# Mutating a minibinder against a Saccharopolyspora monooxygenase

The target is an antibiotic biosynthesis monooxygenase from Saccharopolyspora.

Target sequence: MRGIDEVVPGIERPGLVRYRLRGSIVAPDQRPANLVAVRTVDTDGHDAARHLVTDVHDRIAGPPLPQGLVAAHFHISTDGTRVLLYEEWTDAESATTSTHHTEPLTPSNLYHLHRSLTRVS

Starting binder: NLYKELARLLVKGNASDEEIRKVIKKILEEYAEEYDDKEVKEFIKDYDKYVTIKILKDKDGDYLPNASPPKKIEILKGIIFPVYAKLQ

Computed backbone of the complex, before any changes:
């Protein structure tokens, strides 16, 4: 719904799309994750999404890992129509310098992770 | 008042994950009912199945600014993303 209220500029929206975690890259150096980038791209089904995840994962994994990367977590929507890459970075300069590895996913603004609400099963 | 409760819980250091998840669910349920929002209705169907809900904060933004309910929901939609489970 686009009402009289403005669209919030600069927010890259994960939206209310439902995701499953598909893969991860975690840097060994244990530095705090101060900044988060979220990138998405639409895909044509699960096979396309999996191939994209593999391709981008391999580009990021290097070696070497991009400077400042703390973690990258890959998600595929439950209907296979979207890939979401969640990136954790030590600083903004590192995050913006390394965006070329993530094509064709969208560029992202930077966020802070405030809280993870994890359900214990 | 639920939006105010959510903001309070997010600032308070000792609120449990379950308390915060519950308040978010109530906000979405009230909004979906009042505004007949199809996207929110679909999201709620599986709400209790999400393993992790991550809450992001724009560097300059408030969690829930003083705005109309439709604006508040669009902001909420932009700061959470749910994950069911790791694919095995």
């Amino acid at each position: 719904m686009r009402g009289i209220d403005e669209v919030v500029p600069g927010i890259e929206r994960p939206g209310l799309v439902r995701y499953r975690l598909r893969g991860s890259i975690v840097a060994p150096d244990q530095r705090p994750a101060n900044l988060v980038a979220v990138r998405t791209v639409d895909t044509d089904g699960h096979d396309a999404a999996r191939h994209l995840v593999t391709d981008v994962h391999d580009r990021i994994a290097g070696p070497p890992l991009p400077q400042g990367l703390v973690a990258a977590h890959f998600h595929i929507s439950t209907d296979g129509t979207r890939v979401l890459l969640y990136e954790e970075w030590t600083d903004a300069e590192s995050a913006t310098t390394s965006t070329h590895h993530t094509e064709p996913l969208t560029p992202s603004n930077l966020y802070h992770l405030h809280r993870s609400l994890t359900r214990v099963s | 008042n639920l939006y105010k409760e959510l903001a309070r819980l997010l600032v308070k250091g000792n609120a449990s994950d379950e308390e915060i998840r519950k308040v978010i669910k109530k906000i979405l349920e009230e909004y979906a009912e009042e505004y007949d929002d199809k996207e929110v209705k679909e999201f709620i169907k599986d709400y209790d199945k999400y393993v992790t809900i991550k809450i992001l904060k724009d560097k300059d933004g408030d969690y829930l600014p003083n705005a109309s309910p439709p604006k508040k929901i669009e902001i909420l939609k932009g700061i959470i993303f749910p994950v069911y489970a790791k694919l095995q």

All structures and binding outcomes here are computed predictions, not experimental measurements.

## A15M, E39S and L87I

The binder's A15 backbone hydrogen-bonds to target R115, while E39 touches target L16, and L87 target L21 and R22. Predicted binding holds about level, so the starting design remains the template, the best so far. The binder repositions and M15 keeps the backbone bond, but S39 and I87 contribute little, suggesting that the lost contacts are dispensable here.

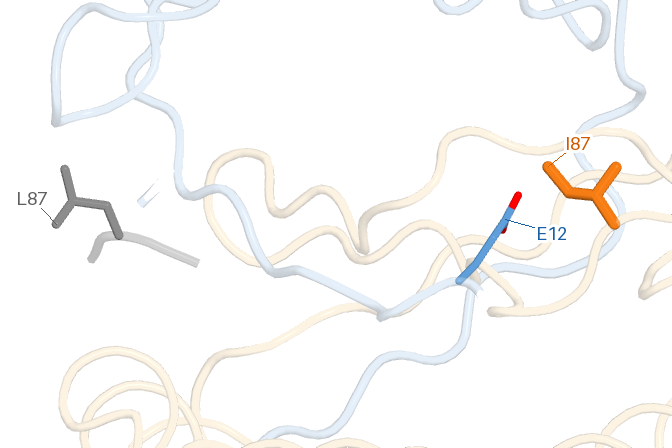
L87I near target E12, old binder overlaid on the new pose, with the old side chain gray, the new orange and the target blue. Dashes in these pictures mark polar contacts in a single prediction; the description keeps to bonds found in a majority of the models.

## V40L and L56M

Binder V40 grazes target L16, and L56 nestles against target V36, Y111 and L113. With these mutations, predicted binding suffers. The mutant has no reliable placement, so contacts cannot explain the loss.

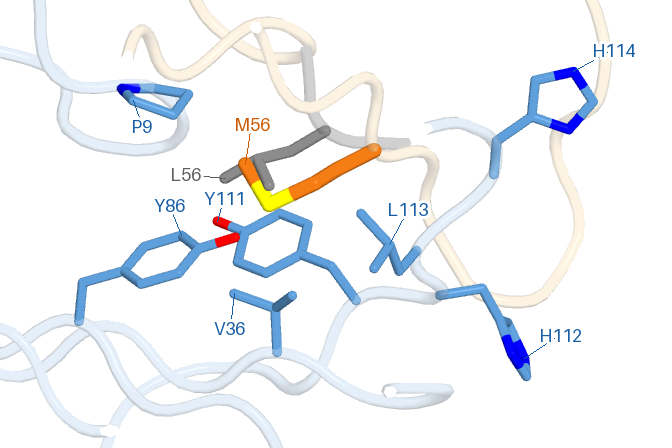
L56M among target P9, V36, Y86 and Y111 to H114.

## I53R, L56F and Y63W

Binder I53 pairs backbones with target L117, L56 occupies its hydrophobic patch, and Y63 hydrogen-bonds to target H114. Should these mutations be adopted, the target is expected to be held far more weakly. No convincing complex forms; three larger side chains may disrupt the strand pairing.

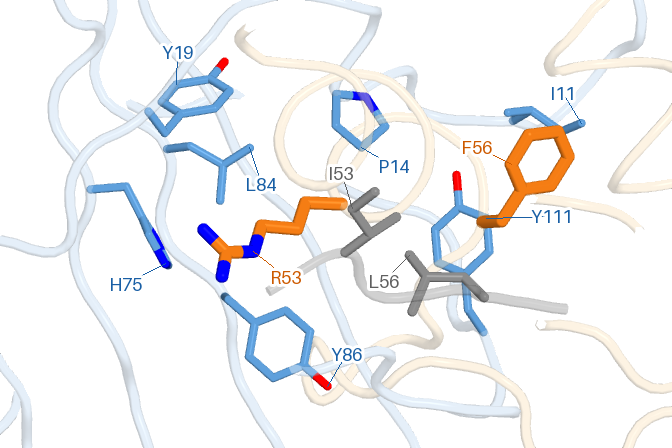
L56F and I53R overlaid on the template's pose, with target Y19, H75, L84, Y86 and Y111.

## D62N and I80G

Binder D62 has no lasting partner, and I80, in a loop, leans on target L16. The mutations tighten the modelled grip, and this becomes the template. Both new residues only brush the target, but the binder resettles, with D37 replacing D46 in a salt bridge to target R18. Glycine's flexibility may permit the move.

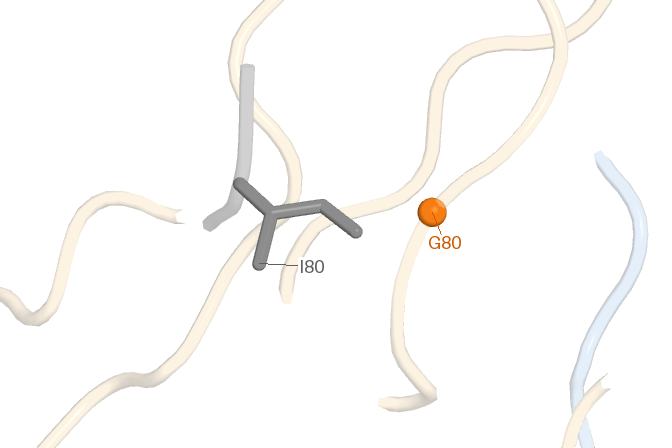
I80G, old binder overlaid on the new pose, with no target residue nearby.

## P82S and Y84F

In the binder's third strand, P82 makes no regular contact and Y84 now touches target Y86. Predicted binding improves, and both mutations are kept. The binder moves again, setting F84 against target L16 and S82 near target V17 and R18. Removing proline frees a backbone NH, which may favor strand pairing.

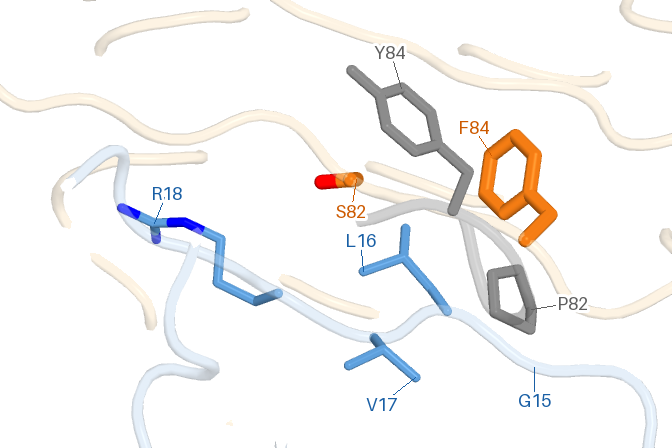
Y84F and P82S beside target G15 to R18, old binder overlaid on the new pose.

## E39D, I55Y and F81A

Binder E39 forms salt bridges with target R18 and R20, I55 pairs with target H114 and R115, and F81 covers target H75 and Y86. Here predicted binding suffers badly, and the placement is uncertain. A shorter acid, a crowded strand or a missing ring could each be responsible.

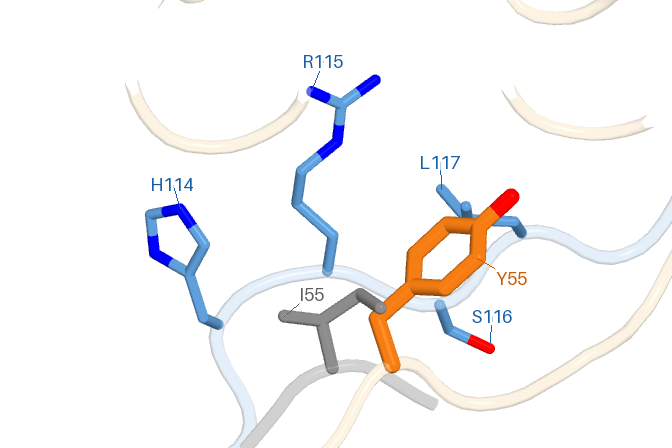
I55Y overlaid on the template's pose, beside target H114 to L117.

## D17N, I55V and F84Y

Binder D17 forms a salt bridge with target R115, which I55 also touches, and F84 meets target L16. With these substitutions, the target is predicted to be held far more weakly. In the rearranged complex V55 preserves the strand pairing, Y84 disengages, and N17 hydrogen-bonds to the arginine. Losing the charge pair is one plausible cost.

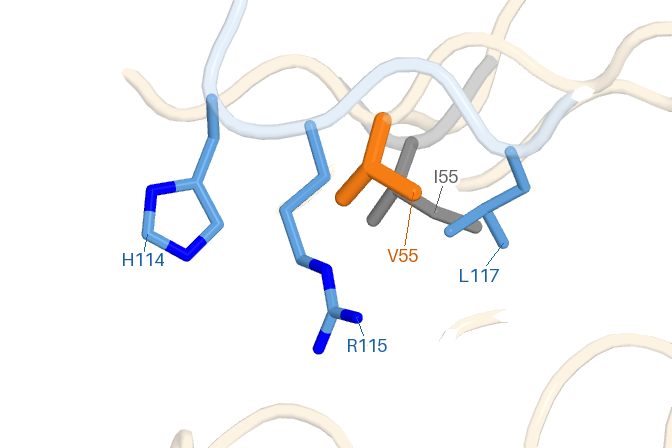
I55V with target H114, R115 and L117.

## P69L and E74D

In the binder's long loop, P69 has no stable partner and E74 rests on target L21. The pair loosens the computed grip. L69 stays free, D74 skims target Y19, and binder I75 also leaves target L21, so the loop's displacement may be to blame.

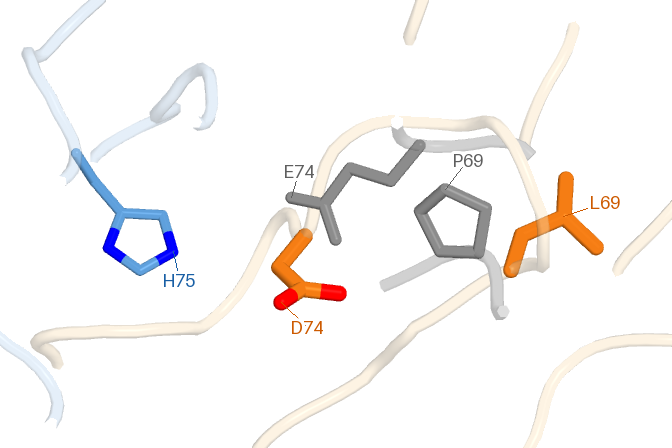
E74D and P69L with target H75, old binder overlaid on the new pose.

## L56Q and I75A

Binder L56 sits against target V36, Y111 and L113, and I75 against target L21. Predicted binding worsens sharply, leaving no dependable arrangement. A polar amide probably suits the greasy patch poorly, though trimming I75 may also matter.

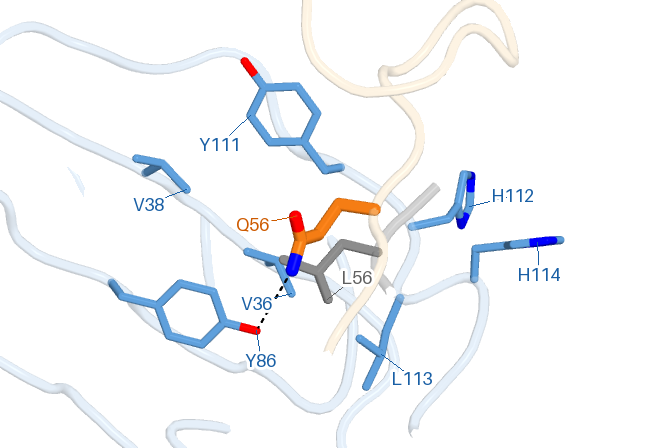
L56Q among target V36, V38, Y86 and Y111 to H114.

## V11K, T52D and I79G

Binder V11 is unengaged, while T52 and I79 graze target T118 and R18 respectively. For this trio, predicted binding improves, giving a new template. K11 stays free, D52 forms a salt bridge with target R119, and G79 pairs backbones with target L21. Either new interaction could explain the gain.

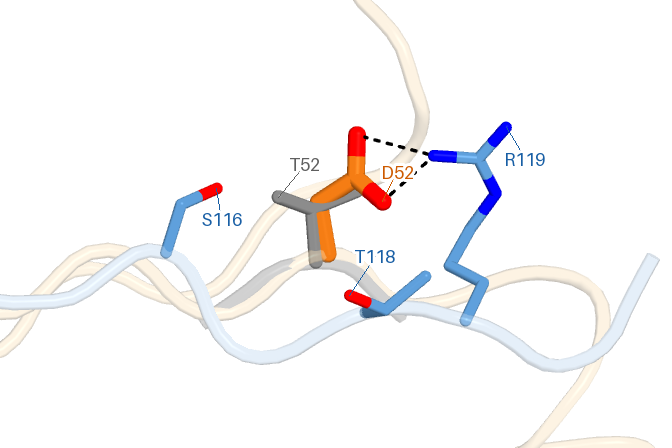
T52D with target S116, T118 and R119.

## K26E, P65I and I73N

None of these binder residues consistently touches the target. Once they are mutated, the target is predicted to be held more tightly, and all three carry forward. The replacements also make no lasting contact. Binder I20 gains target R115 and I55 gains target H114, but the cause is unclear and presumably indirect.

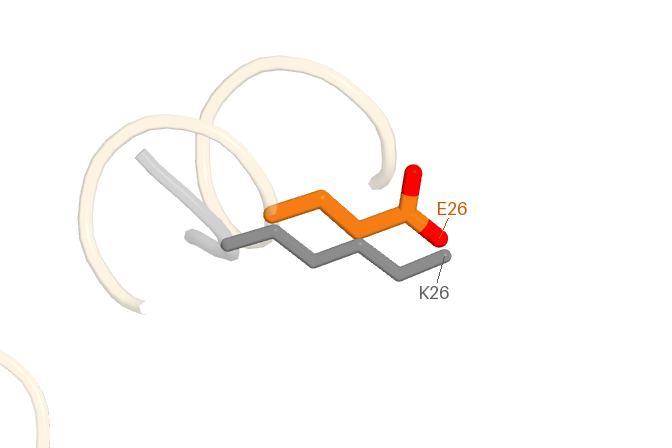
K26E, with no target residue nearby.

## R21F, D58N and Y63A

Binder R21 hydrogen-bonds to the target's L117 backbone, while D58 and Y63 touch target Y111 and H114 respectively. The modelled grip stays much as it was, and so the template is unchanged. F21 lies against target L117 and R119, N58 keeps its partner, and A63 loses contact. A new salt bridge from binder E18 to target R119 may offset the losses.

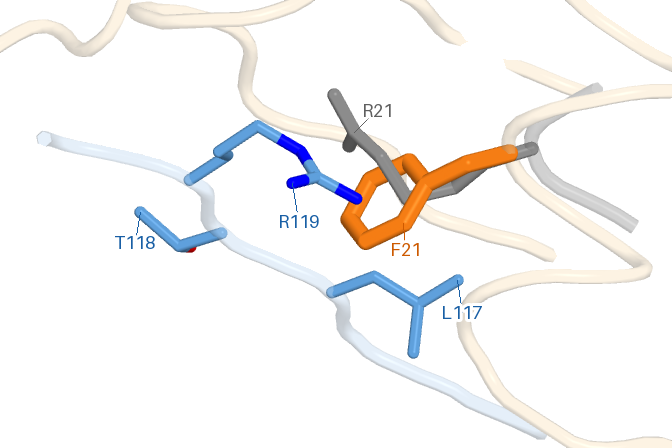
R21F with target L117, T118 and R119.

## A15E, D17E and Y31L

Binder A15 and D17 hold target R115, and Y31 spans target L16 and R18. The predicted consequence is weaker binding. Neither glutamate forms a salt bridge with target R115, and L31 retains only target L16. Charge alone seems insufficient without the appropriate reach.

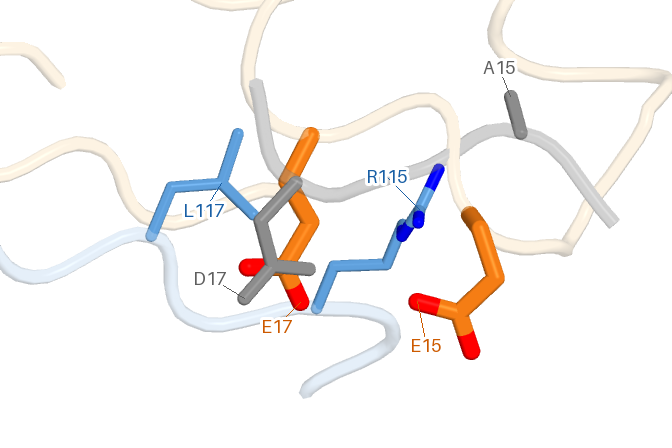
D17E and A15E with target R115 and L117.

## Y35F, D48Q and K54W

Binder Y35 lacks a steady partner, D48 pairs backbones with target V120, and K54 lies along target L113. In this mutant, predicted binding suffers greatly. Yet F35 and Q48 behave like their predecessors, and W54 adds target S116, so the contacts do not explain the drop.

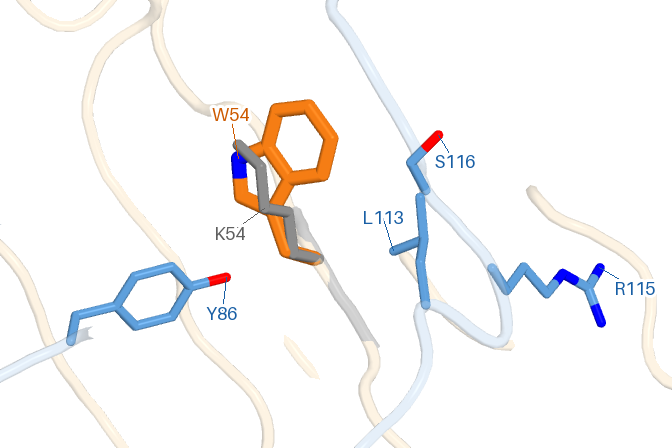
K54W with target Y86, L113, R115 and S116.

## D17G, E39K and F84T

Binder D17 pairs with target R115, and E39 with target R18 and R20; F84 now nestles among target Y19, H75, L84 and Y86. Should all three change, a far weaker hold is expected. Those salt bridges vanish, and T84 keeps only its backbone pairing with target V17. Lost charge complementarity and lost aromatic packing may both contribute.

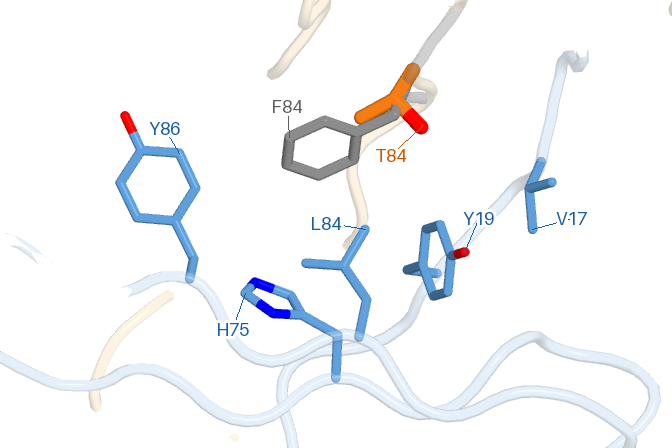
F84T with target V17, Y19, H75, L84 and Y86.

## R21L, K54R and F84Y

Binder R21 contacts target L117, K54 touches target L113, and F84 fills the aromatic pocket. The computed grip is essentially unaltered, and the template stays. L21 still touches target L117, R54 gains a salt bridge to target E88, and Y84 hydrogen-bonds to target H75 within the pocket. In this arrangement, either ring appears acceptable.

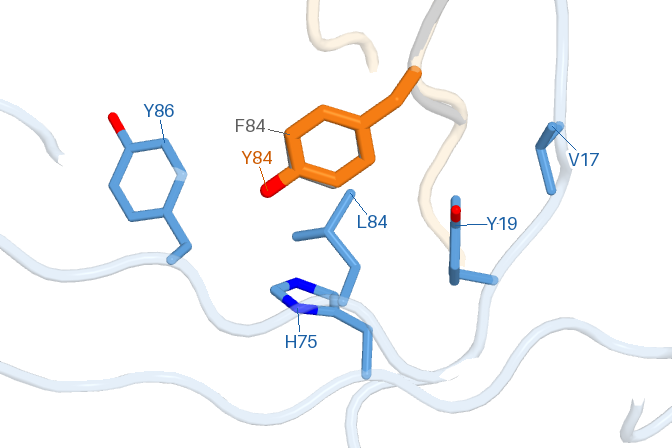
F84Y with target V17, Y19, H75, L84 and Y86.

## D46L, P69L and E74D

None of these binder positions now has a persistent target contact. Predicted binding improves, and the mutant becomes the template. The new residues remain unengaged, but the binder's K77 backbone gains a hydrogen bond to target R20. P69L and E74D are unfavorable in the earlier template, so either D46L compensates or the cost disappears once E74 has no contact to lose.

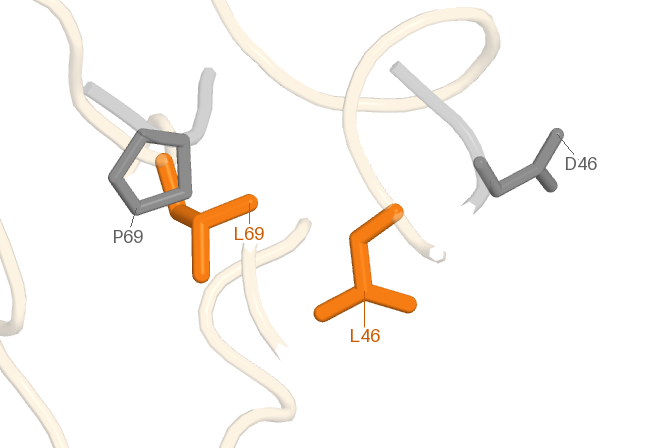
D46L and P69L, with no target residue nearby.

## R21K, D48H and L56F

Binder R21 lies along target L117 to R119, D48 skims the target's tail, and L56 contacts target V36, Y86, Y111 and L113. With these changes, predicted binding suffers severely. K21 and H48 hydrogen-bond to the tail, but F56 loses target Y86, and binder I55 loses its packing against target H114 and R115. The ring may fit poorly, although its effect is not isolated.

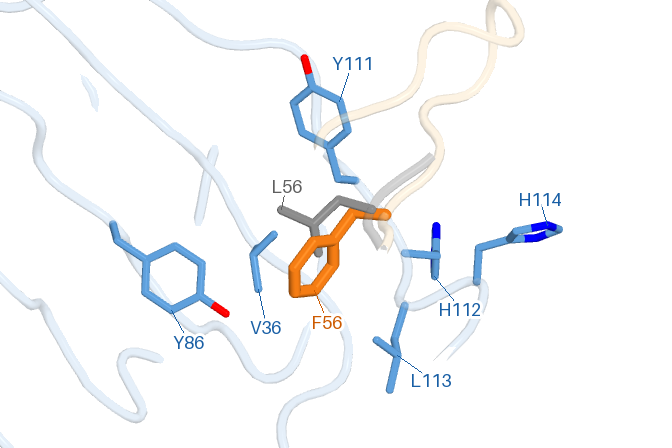
L56F among target V36, Y86 and Y111 to H114.

## What this target wants from a binder

The best design is the template completed by D46L, P69L and E74D. It is predicted to bind far better than the start, with a confidently modelled interface.

Final binder: NLYKELARLLKKGNASDEEIRKVIKEILEEYAEEYDDKEVKEFIKLYDKYVDIKILKDKDGNYLINASLPKKNDILKGGGFSVFAKLQ

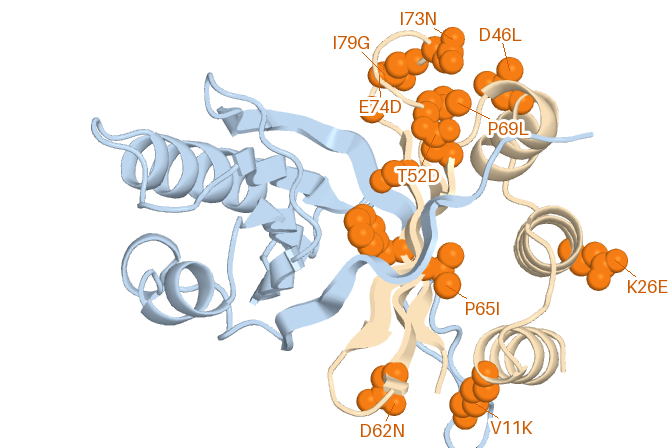
The final complex, target pale blue and binder pale orange, with mutated side chains as orange spheres.

The predictions favor two stretches of backbone pairing: binder I53, I55 and K57 along target H112 to L117, and binder G80, S82, F84 and K86 along target G15 to L21. Glycines at binder positions 79 and 80 and serine at 82 may help the second stretch form.

They also favor two hydrophobic anchors on the binder: leucine at 56, against target V36, Y86, Y111 and L113, and phenylalanine or tyrosine at 84, against target Y19, H75, L84 and Y86. Around these, binder acids meet arginines: D17 with target R115, D37 with target R18, E39 with target R18 and R20, and D52 with target R119.

Every mutant replacing binder L56 or D17 is predicted to bind worse, as are those with arginine at 53, large rings at 54 or 55, lysine at 39 or threonine at 84. These are best avoided, with the caveat that each comes alongside other mutations.